Designing a minibinder against an isochorismatase-like domain-containing protein

The target is an isochorismatase-like domain-containing protein, with this sequence: MLVIVDMQNQILDEENEAYVPDGAALVKRIAKRLEQARADGEYILHTRDIPIEVKGTPDEEADALQLIPELKPLENEKVVKKYYYSIPPDVLIDIKKNLFEPEEEKKIEITGVETNICVLSNTIEIQSAFPDADFTINKTLVAGKNHESQGLDILRDFNVQIIDGTKQTNDQ

The starting binder is: SRRFRRRLRRAIEALLDILEEWKENGEATPREIARLAAVIRQLIYGYYFHKYLYGDGDDGDDEFEALVERYREVLER

Modelled complex:
């Protein structure tokens, strides 16, 4: 399964508090990985982070909160709204039951923003629901503002395989 | 399992260290502080949720409750 965390229009707007400086380049890198995931028939999960204050109002569907067009989900891909930074546990249980065969070996790759915020929290939360899955993060497919390396160090403690898609990080 | 809950305690502690540093040094905006605090709260809920689902003993719960108390104290500063 490929998980794409919070790749929403707001991260590309310099005037938005959610702005990610490397966001435009990140979109291109994730788009390539998404193309490969679709070709390989991987399950694809998208998340939208939505402020709880706008839940159930027209502002929930504001352009800033929509998924970036280059990463637009297909009809067979799952889109989950989240209001508290992580996917709700009941939604994760439904995904586990409905997307995977019971005996299927689970490989889960996490991408998106921000490395030490929603990427971190959602990776750990998904691992709680999928304790036997193999987790991977490609460093070039995640981004954030501050303390990204600390977020990755925590994820390594959770047995998440961190790789550098520009070169083999283990060759050092 | 016990290993997963131990990892959650370590993650909560590491994030509390960051949150405390951000509040003391002014390196983060109020919004960034609120977002990290929400992540820590989510992991705290994850700990209780994991215990509810798997019910595999009370090992490390005293350490966990100390982290919950520290979380409240850091937020009150």
């Amino acid at each position: 399964m490929l998980v794409i965390v919070d790749m929403q229009n707001q991260i590309l707007d310099e005037e938005n508090e959610a702005y990610v400086p490397d966001g435009a380049a990140l979109v291109k890198r994730i788009a390539k990985r998404l193309e490969q995931a679709r070709a390989d028939g991987e399950y694809i999960l998208h998340t939208r982070d939505i402020p709880i204050e706008v839940k159930g109002t027209p502002d929930e569907e504001a352009d800033a909160l929509q998924l970036i067009p280059e990463l637009k989900p297909l009809e067979n891909e799952k889109v989950v709204k989240k209001y508290y930074y992580s996917i709700p546990p009941d939604v994760l249980i439904d995904i586990k039951k409905n997307l995977f065969e019971p005996e299927e070996e689970k490989k889960i790759e996490i991408t998106g923003v921000e490395t030490n915020i929603c990427v971190l929290s959602n990776t750990i939360e998904i691992q709680s629901a999928f304790p036997d899955a193999d987790f991977t993060i490609n460093k070039t497919l995640v981004a954030g503002k501050n303390h990204e390396s600390q977020g990755l160090d925590i994820l390594r403690d959770f047995n998440v395989q961190i790789i550098d898609g520009t070169k083999q990080t283990n060759d050092q | 399992s016990r290993r997963f809950r131990r990892r959650l305690r370590r993650a909560i502690e590491a994030l509390l260290d960051i949150l405390e540093e951000w509040k003391e040094n002014g390196e983060a905006t109020p919004r960034e502080i609120a977002r990290l605090a929400a992540v820590i709260r989510q992991l705290i809920y994850g700990y209780y949720f994991h215990k509810y689902l798997y019910g595999d003993g009370d090992d490390g719960d005293d350490e966990f409750e100390a982290l919950v108390e520290r979380y409240r104290e850091v937020l009150e500063r």

Nothing here is measured in a laboratory: every structure is computed, and every outcome is a prediction drawn from the modelled interface.

1. What does I18T/L43W do, with a substitution in each of the binder's first two helices? The candidate ranks worse than the starting design, which remains the incumbent. Threonine is smaller and more polar than isoleucine, and tryptophan is much bulkier than leucine. Neither design has a reliable placement on the target, however, so no contacts explain the drop.

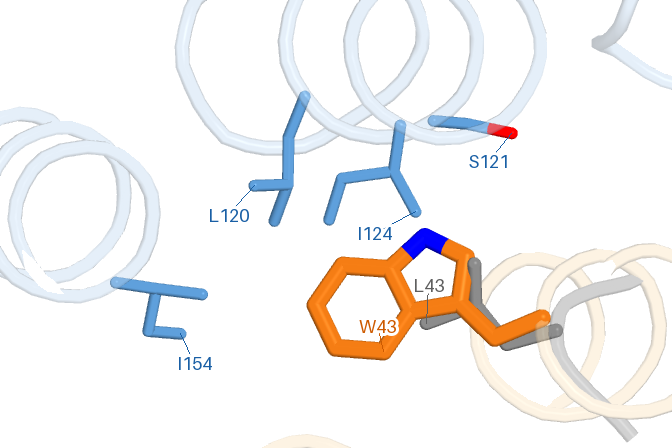
L43W near target L120, S121, I124 and I154, with the old side chain in gray, the new one in orange and the target's residues in blue. The close-ups each come from a single predicted structure, whose polar contacts are dashed; some don't hold up in repeat predictions, and the text doesn't count them.

2. How does V39I, in the binder's second helix, compare with the start? It ranks worse and is dropped. Isoleucine keeps valine's branched, nonpolar character and adds one carbon. The binder's position is uncertain with either residue, so the reason is unclear.

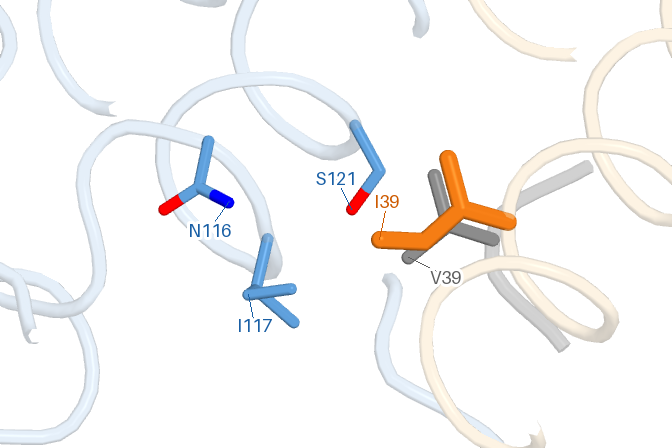
V39I with target N116, I117 and S121.

3. What follows from F4W/L36K/L43N? The modelled interface deteriorates, and the start stays in place. The candidate enlarges an aromatic ring in the first helix and trades leucines in the second for a charged and a polar residue. That could cost nonpolar packing, but without a dependable pose no single substitution can be blamed.

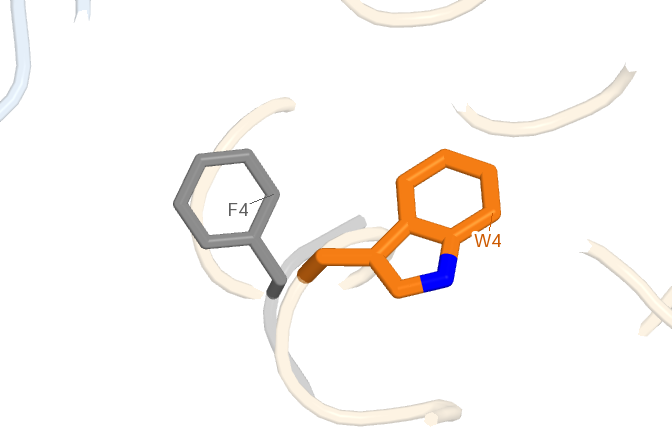
F4W, with the old binder laid onto the new pose and no target residue close enough to be drawn.

4. How does the binder fare with R10Y/Q42P? This pair is predicted to destabilize the complex and is not kept. Tyrosine removes a positive charge from the first helix, while proline, which lacks a backbone amide hydrogen, tends to disrupt a helix such as the second. Either might matter, but both designs are too loosely placed to tell.

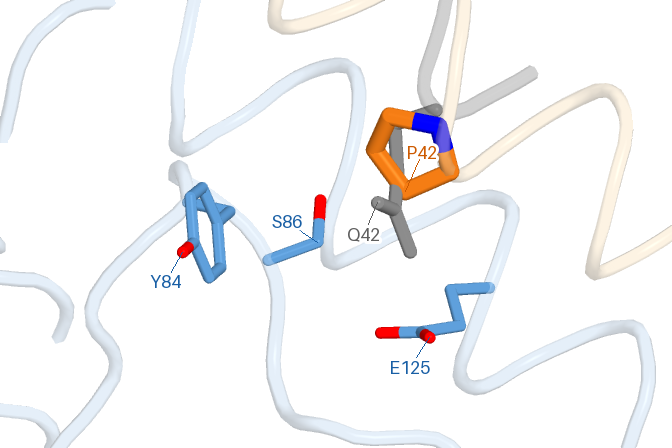
Q42P with target Y84, S86 and E125.

5. What happens with G46L, in the binder's second helix? The candidate ranks far better and becomes the incumbent. Where the glycine version had no settled position, the binder now docks with L46 against I124 and S128 on a target helix. Leucine offers nonpolar surface that glycine lacks and is also a much better helix former. Both properties probably help, and as the only substitution it earns the credit.

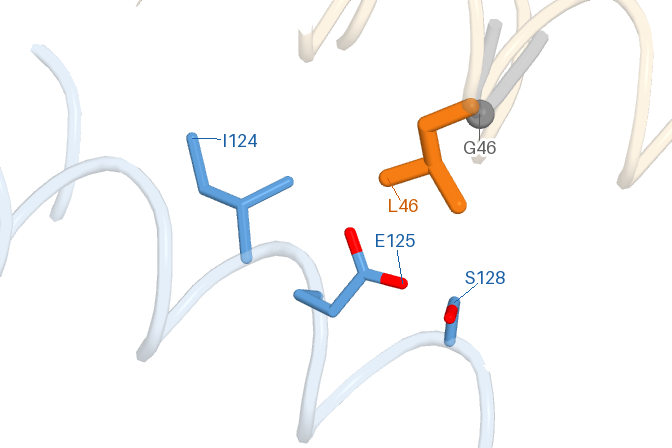
G46L with target I124, E125 and S128.

6. With L46 in place, what is the effect of V39M? The modelled interface deteriorates sharply, so valine stays. Binder V39 rests against target I117 and S121, and methionine keeps these while also reaching N116 and L120. Elsewhere, though, binder R31 loses target A18 and binder L46 loses target S128. The longer side chain may shift the second helix out of its fit, so touching more of the target at one position need not help the whole.

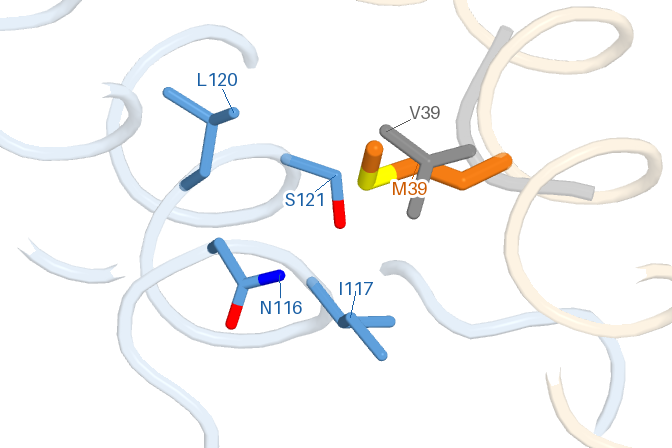
V39M with target N116, I117, L120 and S121.

7. Where does R7N/L8K/R35Q leave the design? It ranks far worse than the incumbent and is discarded. In the incumbent, binder R7 hydrogen-bonds to the backbone of target D157, R7 and L8 both lie against target F158, and binder R35 lies along target Y85 and I117. The candidate has no reliable pose. Shortening both arginines and putting a charge beside an aromatic ring plausibly loosens both helices at once, though the effects cannot be separated.

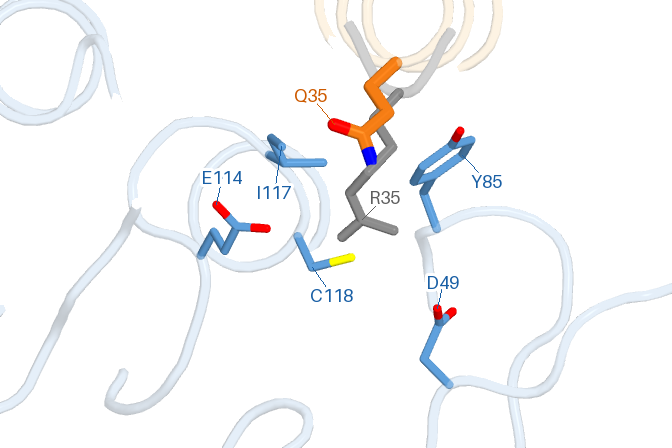
R35Q with target D49, Y85, E114, I117 and C118.

8. What comes of F49Y, which adds a hydroxyl to a ring in the second helix? The ranking is about the same, and the incumbent is retained. Neither ring makes a consistent contact with the target here, which may be why the hydroxyl matters little. Binder Q42 loses its hydrogen bond to the backbone of target Y84, and binder L46 loses target I124, without an evident cost.

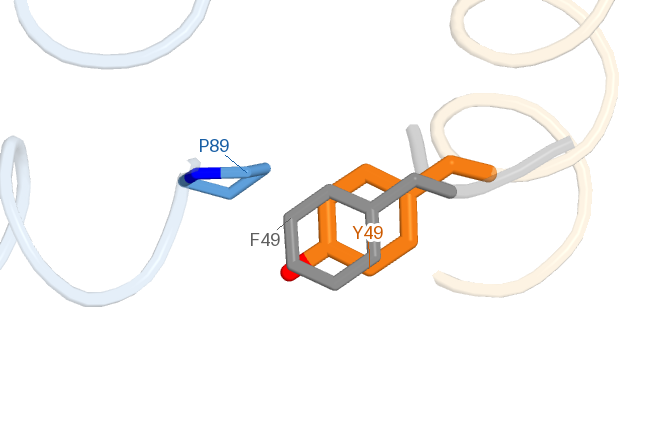
F49Y with target P89.

9. And if the same tyrosine comes as part of R7K/Q42G/F49Y? The modelled interface holds roughly level, and none of these substitutions is carried forward. Binder K7 keeps the hydrogen bond to the backbone of target D157 and lies against D157 and F158, suggesting that another long, positive side chain can do arginine's job. Binder G42 gives up the bond to target Y84 and only grazes E125, so that bond again looks dispensable. Binder Y49 still finds no steady partner.

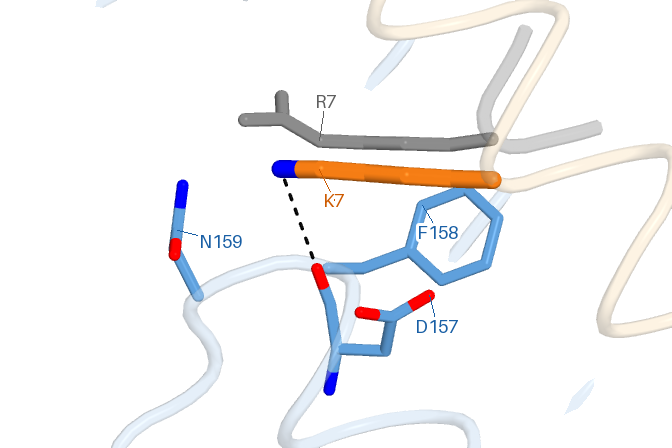
R7K with target D157, F158 and N159.

10. What do the first-helix substitutions A14R/W22Y bring? They are predicted to stabilize the complex greatly, and both enter the new incumbent. Binder A14 touched target I154, and arginine keeps that contact while extending to D153. Its long stem can cover nonpolar surface, and its charge should suit this acidic target helix, although no salt bridge from R14 appears. Binder Y22 sits against target H147, as tryptophan did. The added reach makes R14 a tempting explanation, but neither substitution is tested alone.

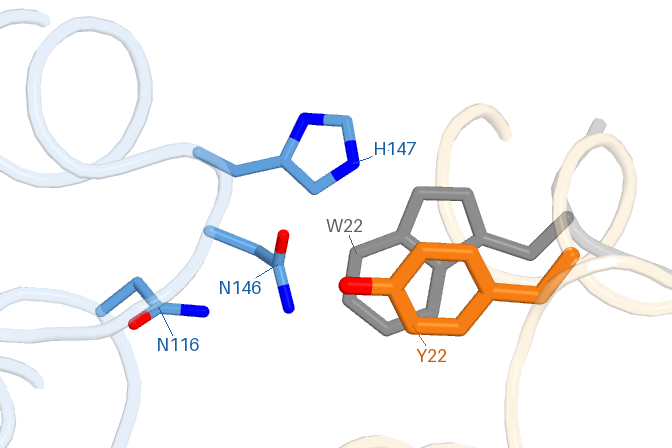
W22Y with target N116, N146 and H147.

11. How does A11G/R14Q/L43A measure up? The candidate ranks far worse, leaving the incumbent unchanged. Binder A11 had contacted target F158, binder R14 target D153 and I154, and binder L43 target I124. With all of them trimmed, the binder no longer settles on the target. Lost nonpolar packing is a likely cause, perhaps joined by the missing charge and by glycine's tendency to loosen a helix.

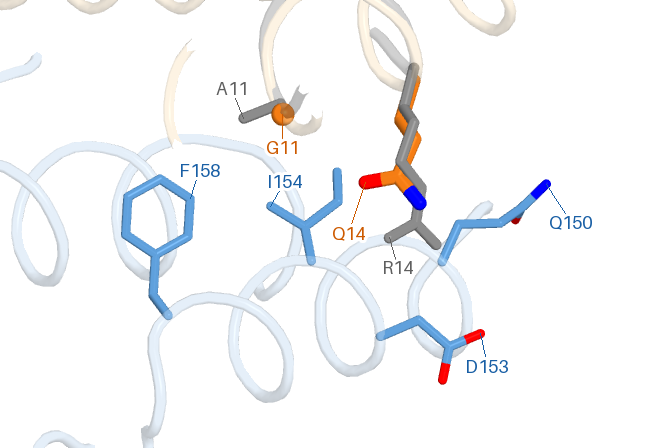
R14Q and A11G with target Q150, D153, I154 and F158.

12. What is the result of A38G/Q42E/D62E? The modelled interface improves, and this candidate takes over as the incumbent. Binder A38 lay against Y85 in a target loop, which glycine only brushes. At binder position 42, glutamate rests on target Y84 as glutamine did in the previous incumbent. Position 62, in the binder's third helix, has no regular target contact with either acid. Glutamate generally suits helices better than aspartate, but the contacts do not explain the gain.

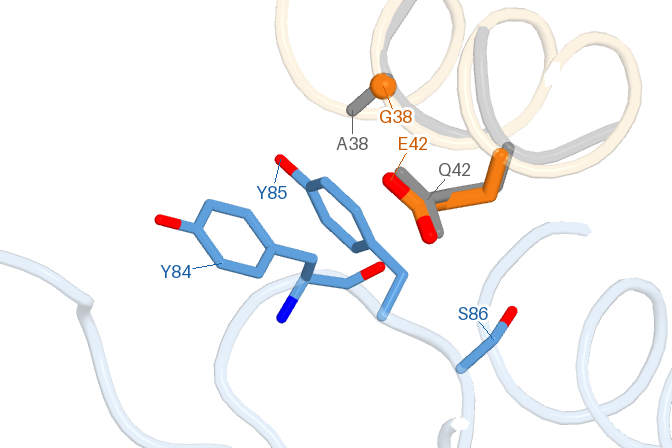
Q42E and A38G with target Y84, Y85 and S86.

13. What about A11L/R14E/A34L? A large destabilization is predicted, and the candidate is set aside. In the incumbent, binder A11 meets target F158, binder R14 meets target I154, and binder A34 just skims target Y85. After the substitutions, the pose becomes uncertain. Leucine may crowd places where alanine fits, and glutamate could be repelled by target D153 and D157. Both glycine and leucine at position 11 have now accompanied large losses, but always with R14 replaced too, so a need for alanine is unproven.

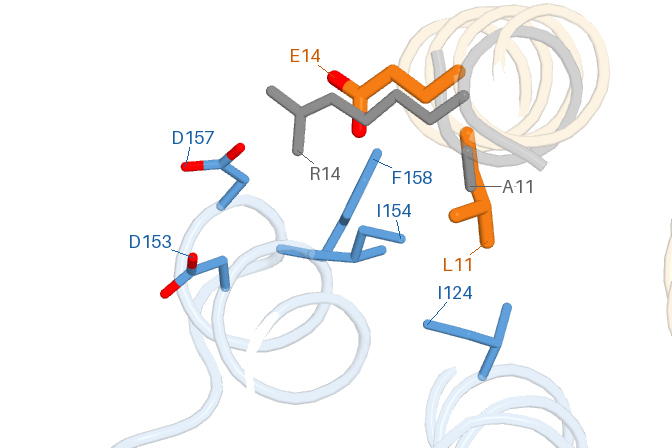
A11L and R14E with target I124, D153, I154, D157 and F158.

14. How does L8V/I18V/R35P change things? It ranks worse, so the incumbent stands. Binder V8 still reaches target F158, but V18 keeps only a light touch on target Q150, where isoleucine met both H147 and Q150. Binder P35 retains target I117 while losing arginine's contact with Y85 and its salt bridge to E114. Binder E42 picks up target Y85, but binder L46 loses target S128. Binder R31 loses its hydrogen bond to the backbone of target E17, along with an unfavorable closeness to K145. Shorter side chains and a proline in the second helix probably share the cost.

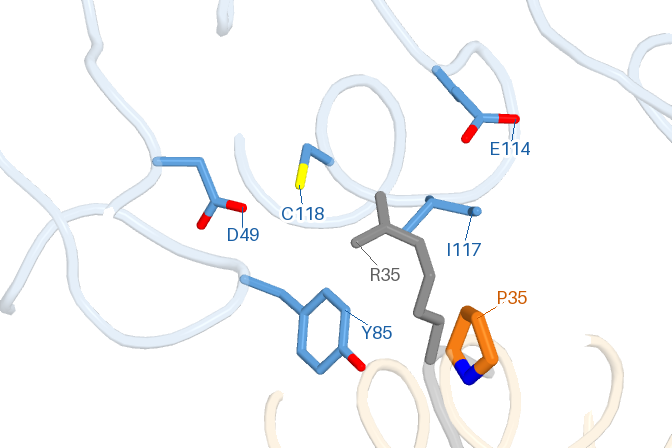
R35P with target D49, Y85, E114, I117 and C118.

15. What happens under E32K/L46F, both in the second helix? The modelled interface deteriorates greatly, and neither substitution is adopted. Binder E32 hydrogen-bonded to target N146, whereas lysine only grazes N146 and the like-charged K145. Binder L46 lay across target I124, E125 and S128, but phenylalanine keeps only E125, suggesting that the rigid ring fits this spot poorly. A new salt bridge between binder R14 and target D157 does not make up the difference, and either substitution could be responsible.

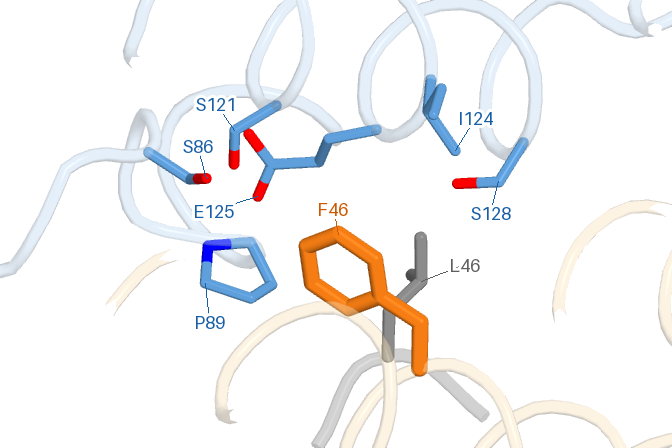
L46F with target S86, P89, S121, I124, E125 and S128.

The best design overall is candidate 12, which carries A14R/W22Y/A38G/Q42E/G46L/D62E, has a confidently modelled interface and ranks far better than the start: SRRFRRRLRRAIERLLDILEEYKENGEATPREIARLAGVIRELIYLYYFHKYLYGDGDDGDEEFEALVERYREVLER

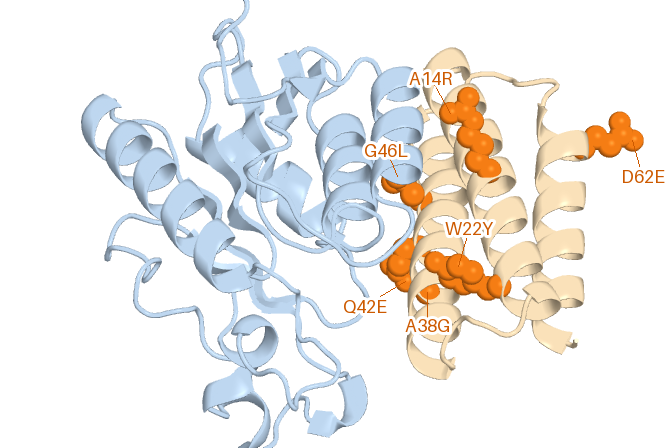
The whole final complex, with the target in pale blue, the binder in pale orange and the side chains that differ from the start as orange spheres.

The predictions favor a binder that lays two helices across the target's nonpolar patches. On the second helix, the clearest preferences are leucine at 46, against target I124, E125 and S128, and compact valine at 39, against target I117 and S121. Binder L43 adds to the cover of target I124, and binder F49 reaches target P89 and I93 in the final model. On the first helix, F4, L8 and A11 gather around target F158, L15 meets target L120 and I154, and I18 and an aromatic residue at 22 meet target H147.

Around this core, the models favor long, positive side chains facing the target's acidic residues. Arginine or lysine at binder position 7 bonds to the backbone of target D157, and binder R14 covers the nearby I154. Binder R10, R31 and R35 form salt bridges with target D157, E17 and E114, respectively, while the acidic binder E32 hydrogen-bonds to target N146. Positions 42 and 49 appear more tolerant, accepting glycine and tyrosine in an earlier incumbent.

The predictions argue against enlarging V39. Less certainly, since these changes come in groups, they also disfavor an aromatic ring at 46, proline within the second helix, charge reversal at 14 or 32, and shrinking or charging the nonpolar side chains that cover the target.